Q: The target is the phosphocarrier protein HPr from Ktedonobacteria.

Target sequence: MATSQEVIIQHEVGLHARPAALFAKRAAQYASAISIENMTKGSQPVNAKSMLRLLSASIQMNDQLRITAEGDDEQAAVKALCELIKQNFQETE

Starting minibinder: GELSEEDAAELEEFYEEFKEDLRYFRPRLSPEELARRIDFLMGKLADDALIFRAFKRAVAELEAQ

This is the structural model for those sequences.
Amino acid sequence: MATSQEVIIQHEVGLHARPAALFAKRAAQYASAISIENMTKGSQPVNAKSMLRLLSASIQMNDQLRITAEGDDEQAAVKALCELIKQNFQETE
Amino acid sequence: GELSEEDAAELEEFYEEFKEDLRYFRPRLSPEELARRIDFLMGKLADDALIFRAFKRAVAELEAQ
């Protein structure tokens, strides 16, 4: 029982320091196990709650990503993380 | 430097996270692979002074072990 959603990152520089930190911090708010896969680069899924592992996936502008969550809050996690990407990491709290 | 209380707390949070991640990488990578990964991450983190400072500190701690 896992939920996945694909999203295209349109952030100009891709997933660099601050966007990666924000993404990992948001992912950590959920109990689900969360992974992200760079479908464009063909990377193995990486732990979305780890900033350094996210950066290692070499995510750049226009890459297609798959976010997968498995746990009690899996649907909320996927929705929130895809929205964060779609909003170009614009979050106040 | 001159860090606000918020910046100092954020730096410490990144530092602790980076230590844990580097400990995860070390037994899974050869010494040469680890060095390349660290160099790659330095490049990705260089655009944010606070995060970069936290990463450099975590790397120094790893190398002291």

A: Every structure and binding outcome here is computed rather than measured.

Q: Binder Phe25 rests on target Leu52 and Arg53, and binder Leu45 on target Ala17 and Leu55. What do Phe25 to Leu and Leu45 to Phe do to the strength of the complex?

A: They are predicted to weaken it, so the starting design remains the baseline. No reliable pose emerges. Moving a ring between these positions may leave a gap at one and crowd the other.

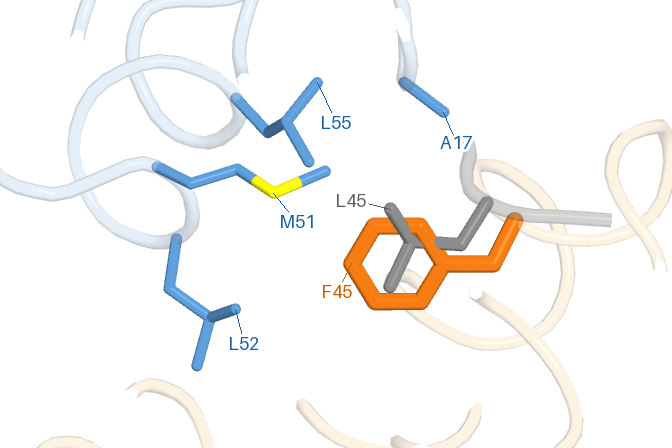
Leu45 to Phe near target Ala17, Met51, Leu52 and Leu55, with the old side chain gray, the new orange and the target blue. Each close-up shows one of several predicted models, with close polar atoms joined by dashes; the text follows the consensus of the predictions, so the two can differ.

Q: Binder Tyr24 leans on target Arg53. Would a mutant with Tyr24 to Gln and Leu45 to Val lose grip?

A: No, its predicted grip stays about the same, and the baseline stands. Gln24 hydrogen-bonds to target Arg53, while Val45 only grazes the target. Binder Asp21 loses its salt bridge to Arg53 and binder Arg37 leaves target Ser56, so gains and losses may cancel.

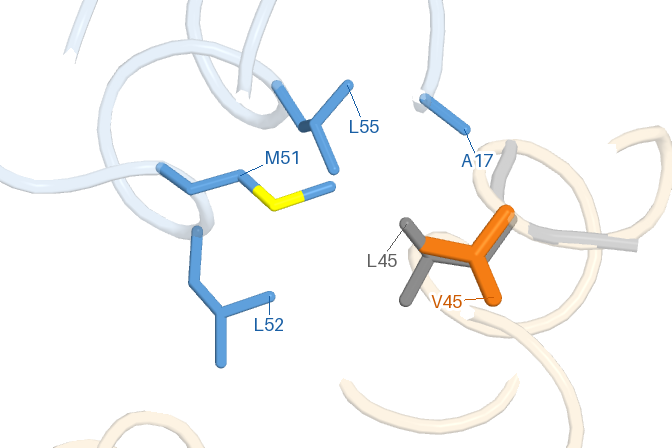
Leu45 to Val near target Ala17, Met51, Leu52 and Leu55.

Q: Binder Glu13 has no steady contact, while Asp48 forms a salt bridge with target Arg18. Do Glu13 to Ala and Asp48 to Glu make the binder stickier?

A: No, it is modelled as far less sticky, with no dependable pose, and neither edit stays. Glutamate keeps the charge, so the bridge may need aspartate's shorter reach, though Ala13 could contribute.

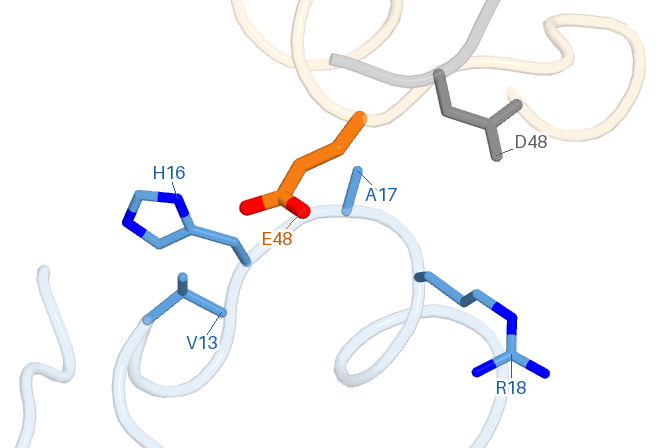
Asp48 to Glu near target His16, Ala17 and Arg18.

Q: Binder Phe18 touches target Met51 and Leu52. Tell me whether Phe18 to Met, with Tyr24 to Trp beside target Arg53, leaves binding better or worse.

A: Better, by prediction, and this becomes the baseline. Met18 touches only target Leu52, which binder Leu22 now reaches too, and Trp24 lies against Arg53. A broader ring may cover the arginine better, while a flexible methionine may let the helix settle.

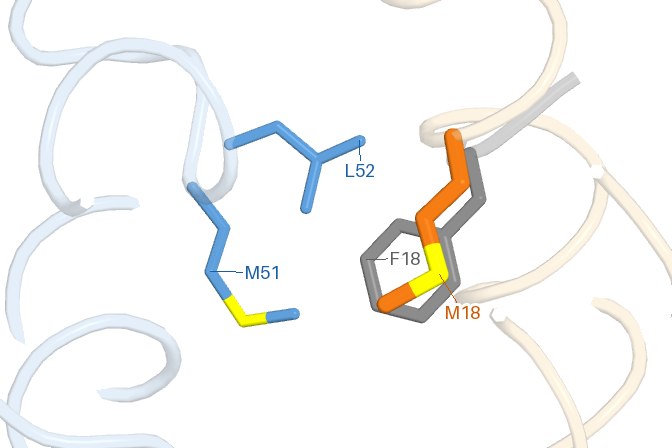
Phe18 to Met near target Met51 and Leu52.

Q: Binder Leu41 meets target Leu52 and Leu55, while Met42 has no steady partner. What do Leu41 to Phe and Met42 to Ala do to the complex's strength?

A: Nothing notable is predicted, so neither is kept. Phe41 meets the same leucines and binder Phe40 reaches Leu55, but binder Asp47 packs less against target His16. This hydrophobic patch seems to accept a ring.

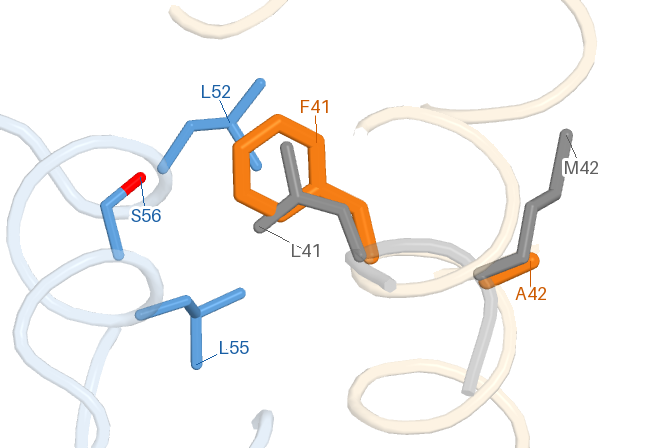
Leu41 to Phe and Met42 to Ala, with target Leu52, Leu55 and Ser56.

Q: Binder Asp21 engages target Ser50, Leu52 and Arg53, Arg37 bonds to target Ser56, and Leu41 and Leu45 share target Leu55. Would Asp21 to Ser, Arg37 to Ser, Leu41 to Ser and Leu45 to Tyr cost grip?

A: Yes, the predicted grip loosens greatly, and the baseline stays. The mutant cannot be placed confidently. The serines probably remove both polar and hydrophobic contacts, and tyrosine may be too bulky.

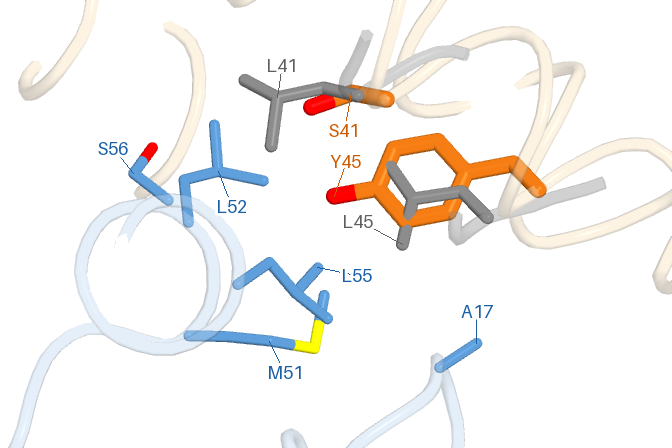
Leu45 to Tyr and Leu41 to Ser, overlaid on the baseline pose near target Ala17, Leu52 and Leu55.

Q: Binder Ser30, in a loop, and Val59, in the third helix, lack steady target contacts. Do Ser30 to Gly and Val59 to Ala make it stickier?

A: No, it is computed to be about equally sticky, and neither carries forward. The new residues also stay off the target, which probably explains it.

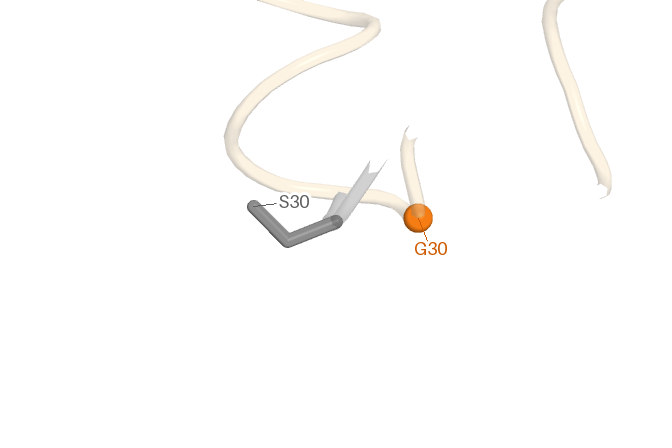
Ser30 to Gly, with no target residue nearby.

Q: Binder Trp24 and Phe25 share target Arg53, Leu41 meets target Leu52 and Leu55, and Ile51 touches target Ala17, Arg18 and Met51. Is binding better or worse with Trp24 to Ser, Phe25 to Trp, Leu41 to Ile and Ile51 to Val?

A: Far worse in the prediction, so all are dropped. Ser24 hydrogen-bonds to target Arg53, and Trp25 and Ile41 keep their partners, but Val51 retains only target Met51. Binder Leu22 and Asp47 also lose packing. Thinner coverage is a plausible cause.

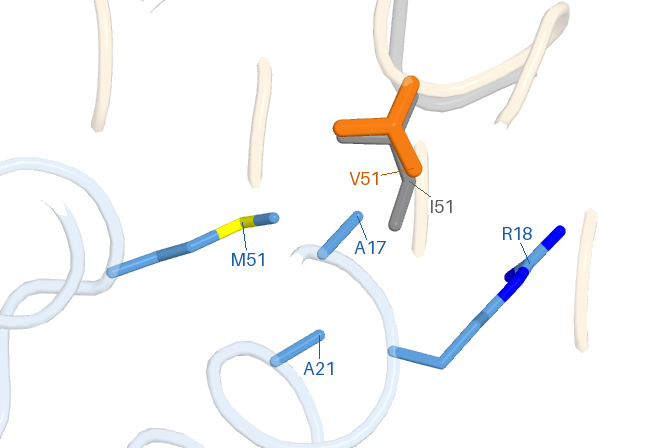
Ile51 to Val near target Ala17, Arg18, Ala21 and Met51.

Q: Binder Phe14 covers target Ala21 and Met51, Phe25 and Leu41 flank target Leu52, and Asp47 bonds to target His16. What do Phe14 to Ile, Phe25 to Tyr, Leu41 to Gly and Asp47 to Asn do to the complex?

A: They weaken it sharply in the model, leaving no trustworthy pose, and the baseline holds. Gly41 removes a hydrophobic side chain and may destabilize its helix, but the blame cannot be separated.

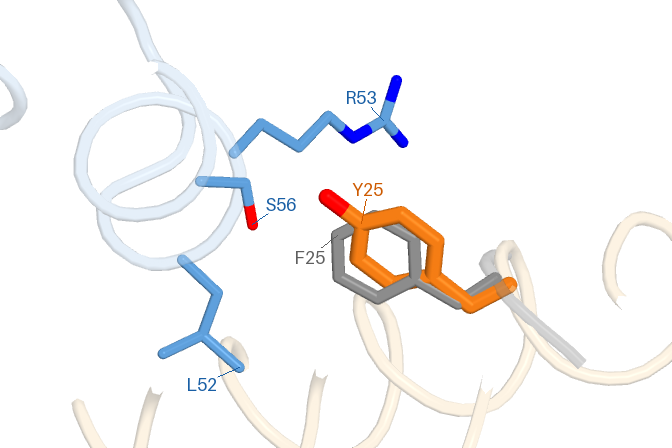
Phe25 to Tyr, overlaid on the baseline pose near target Leu52, Arg53 and Ser56.

Q: Binder Glu6 and Glu20 have no steady target partners. Would Glu6 to Arg and Glu20 to Arg loosen the grip?

A: No, the expected grip is about the same, so the baseline is unchanged. Neither arginine finds a partner, suggesting that charge matters little here.

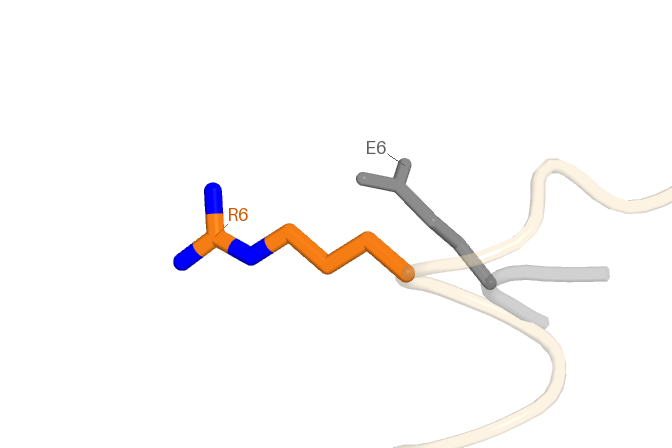
Glu6 to Arg, with no target residue nearby.

Q: Binder Glu10 pairs with target Arg18 and Asp21 with target Arg53, while Phe14 touches target Met51 and Leu45 target Leu55. Do Glu10 to His, Phe14 to Gly, Asp21 to Leu and Leu45 to Phe make it stickier?

A: No, it is predicted to be much less sticky, and none is kept. Its placement is uncertain, but removing both acids probably costs their salt bridges, and glycine offers little packing.

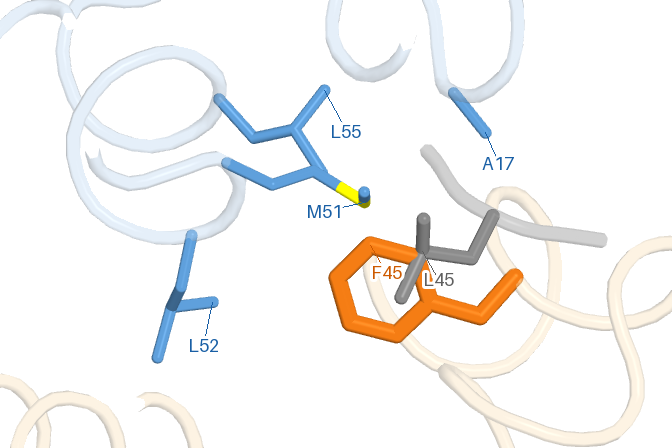
Leu45 to Phe near target Ala17, Met51, Leu52 and Leu55.

Q: Binder Leu22 and Phe25 touch target Leu52, while Lys44 and Leu45 touch target Leu55. Tell me whether Leu22 to Ala, Phe25 to Val, Lys44 to Ile and Leu45 to Met leave binding better or worse.

A: Predicted binding is far worse, with no settled pose, so the baseline remains. The smaller Ala22 and Val25 may leave target Leu52 poorly buried.

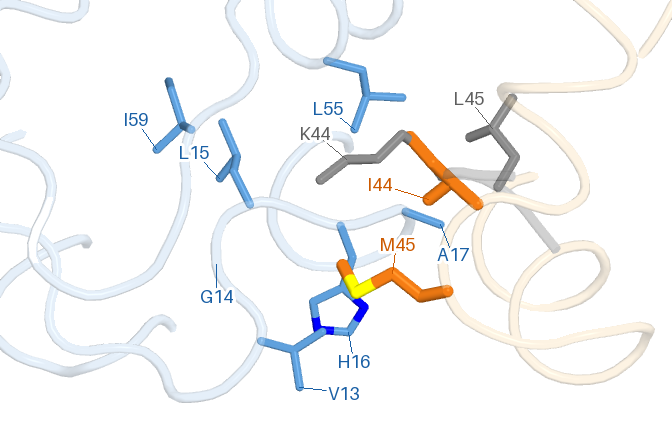
Lys44 to Ile and Leu45 to Met, overlaid on the baseline pose near target His16, Ala17 and Leu55.

Q: Binder Ala9 and Glu13 lack steady contacts, while Met18 and Leu41 share target Leu52. What do Ala9 to Arg, Glu13 to Tyr, Met18 to Leu and Leu41 to Phe do to the complex?

A: They are predicted to strengthen it, giving a new baseline. Arg9 stays free, Tyr13 lies against target Lys25, Leu18 reaches target Met51 as well as Leu52, and Phe41 keeps both target leucines. Binder Asp21 trades its salt bridge for hydrogen bonds to the backbone of target Met51 and Leu52, while binder Asp47 and Ile51 lose some packing. Since Phe41 changes little alongside Ala42, Tyr13 and Leu18 are plausible contributors, though neither is isolated.

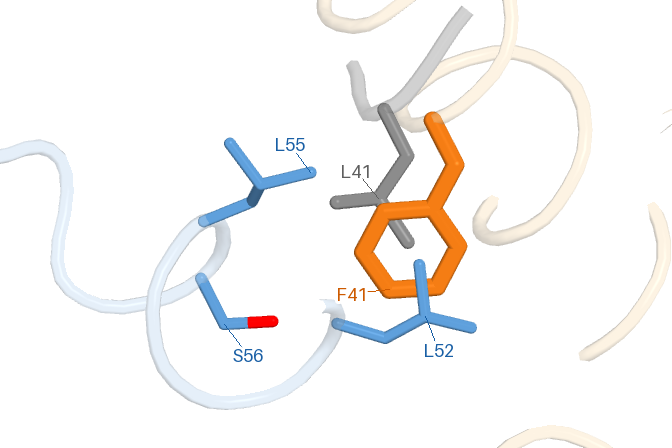
Leu41 to Phe near target Leu52, Leu55 and Ser56.

Q: Binder Glu10 and Asp48 pair with target Arg18, Asp47 bonds to target His16, and Phe41 covers target Leu52 and Leu55. Would Glu10 to Arg, Phe41 to Ile, Asp47 to Leu and Asp48 to Ser cost grip?

A: Yes, the modelled grip loosens greatly, and the edits are discarded. No clear pose appears. Target Arg18 loses its acidic partners and may be repelled by the new arginine.

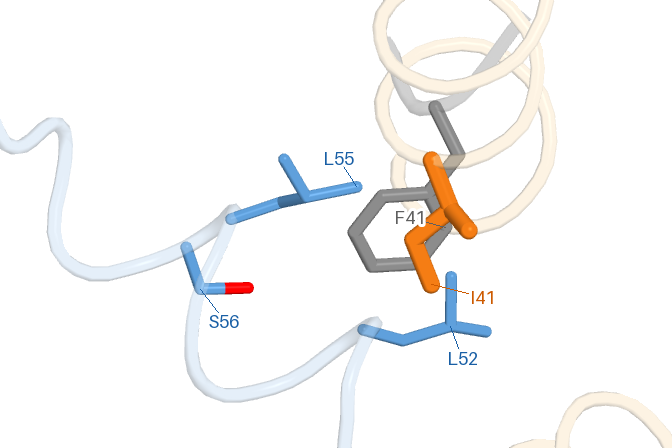
Phe41 to Ile, overlaid on the baseline pose near target Leu52, Leu55 and Ser56.

Q: Binder Phe14 sits on target Ala21 and Met51, and Glu20 has no steady contact. Do Phe14 to Leu and Glu20 to Arg make it stickier?

A: Yes, stickier by prediction, and both join the baseline. Leu14 only brushes those residues, Arg20 stays free, and binder Ile51 regains target Ala17. The smaller leucine may let its neighbors seat better, though the contacts do not fully explain the gain.

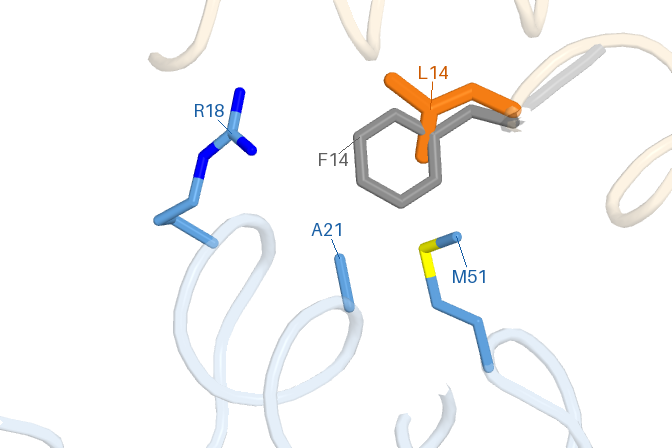
Phe14 to Leu near target Arg18, Ala21 and Met51.

Q: Binder Ala35 and Phe52 have no steady target contacts. Is binding better or worse with Ala35 to Asp and Phe52 to Leu?

A: Far worse, as computed, with no reliable pose, so neither stays. Interface contacts do not explain this; the edits may disturb the binder's own fold.

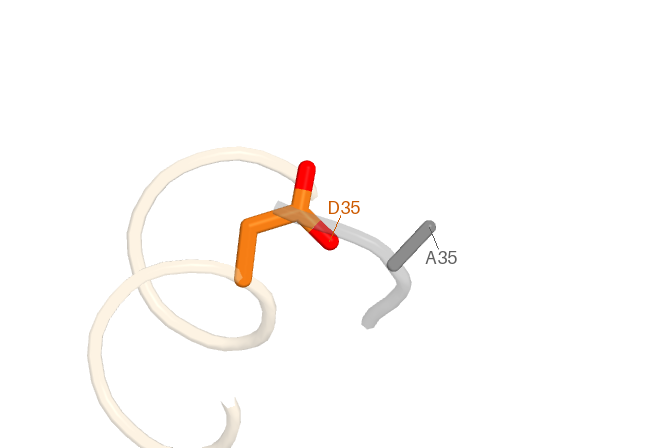
Ala35 to Asp, overlaid on the baseline pose with no target residue nearby.

Q: Binder Phe25 spans target Leu52 and Arg53, and Leu50 grazes target Arg18. What do Phe25 to Met and Leu50 to Phe do to the complex?

A: They are predicted to weaken it greatly, and the baseline holds. Met25 loses target Arg53, while Phe50 still only grazes Arg18. Binder Glu10 switches from target Arg18 to Lys25, and binder Asp21 loses its bond to target Met51, though binder Ile51 gains contact there. The flat ring may be needed to span both partners.

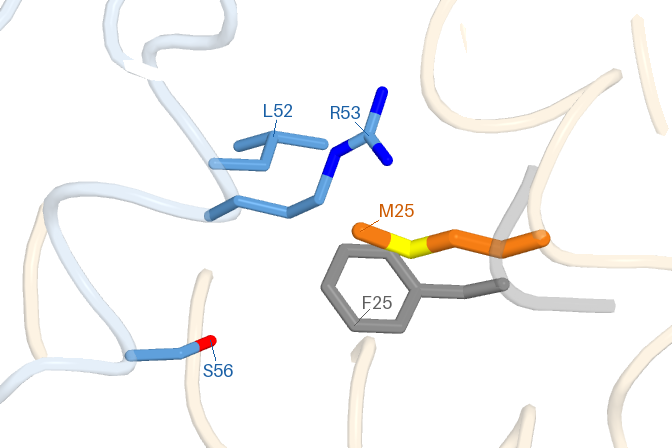
Phe25 to Met near target Leu52, Arg53 and Ser56.

Q: Binder Glu32 and Gln65 lack steady target partners. Would Glu32 to Gly and Gln65 to Glu loosen the grip?

A: No, the predicted grip stays about the same, probably because both positions remain off the interface. Neither edit is kept.

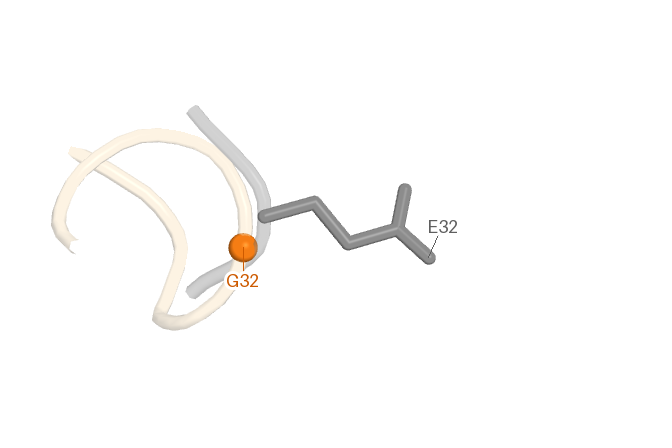
Glu32 to Gly, with no target residue nearby.

Q: Which design is best overall?

A: The baseline carrying Ala9 to Arg, Glu13 to Tyr, Phe14 to Leu, Phe18 to Leu, Glu20 to Arg, Tyr24 to Trp and Leu41 to Phe. It is predicted to bind far better than the start, with a confidently modelled interface.

Its sequence: GELSEEDARELEYLYEELKRDLRWFRPRLSPEELARRIDFFMGKLADDALIFRAFKRAVAELEAQ

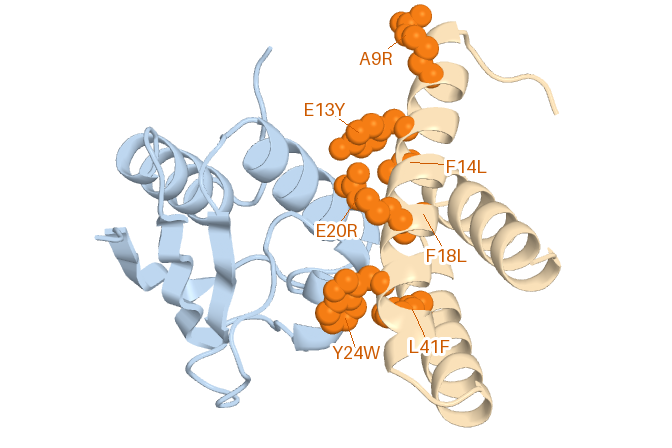
The whole final complex, target pale blue and binder pale orange, with side chains that differ from the start as orange spheres.

Q: What does this target want from a binder?

A: The predictions favor hydrophobic cover over target Met51, Leu52 and Leu55, supplied by binder Leu18, Leu22, Phe25, Phe41, Leu45, Phe55 and the stem of Lys44, with binder Ile51 on target Ala17 and Arg18. They favor rings against long basic side chains: binder Trp24 and Phe25 on target Arg53, and binder Tyr13 on target Lys25. Binder acids provide the polar anchors, with Glu10 and Asp48 at target Arg18, Asp47 at target His16, and Asp21 at target Ser50 and the adjoining backbone.

Because the edits come in groups, the cautions are inferences. The predictions disfavor replacing those acids or binder Phe25, enlarging Leu45, putting a small residue or isoleucine at binder position 41, and assuming that residues off the interface, such as binder Ala35 and Phe52, are always free to change.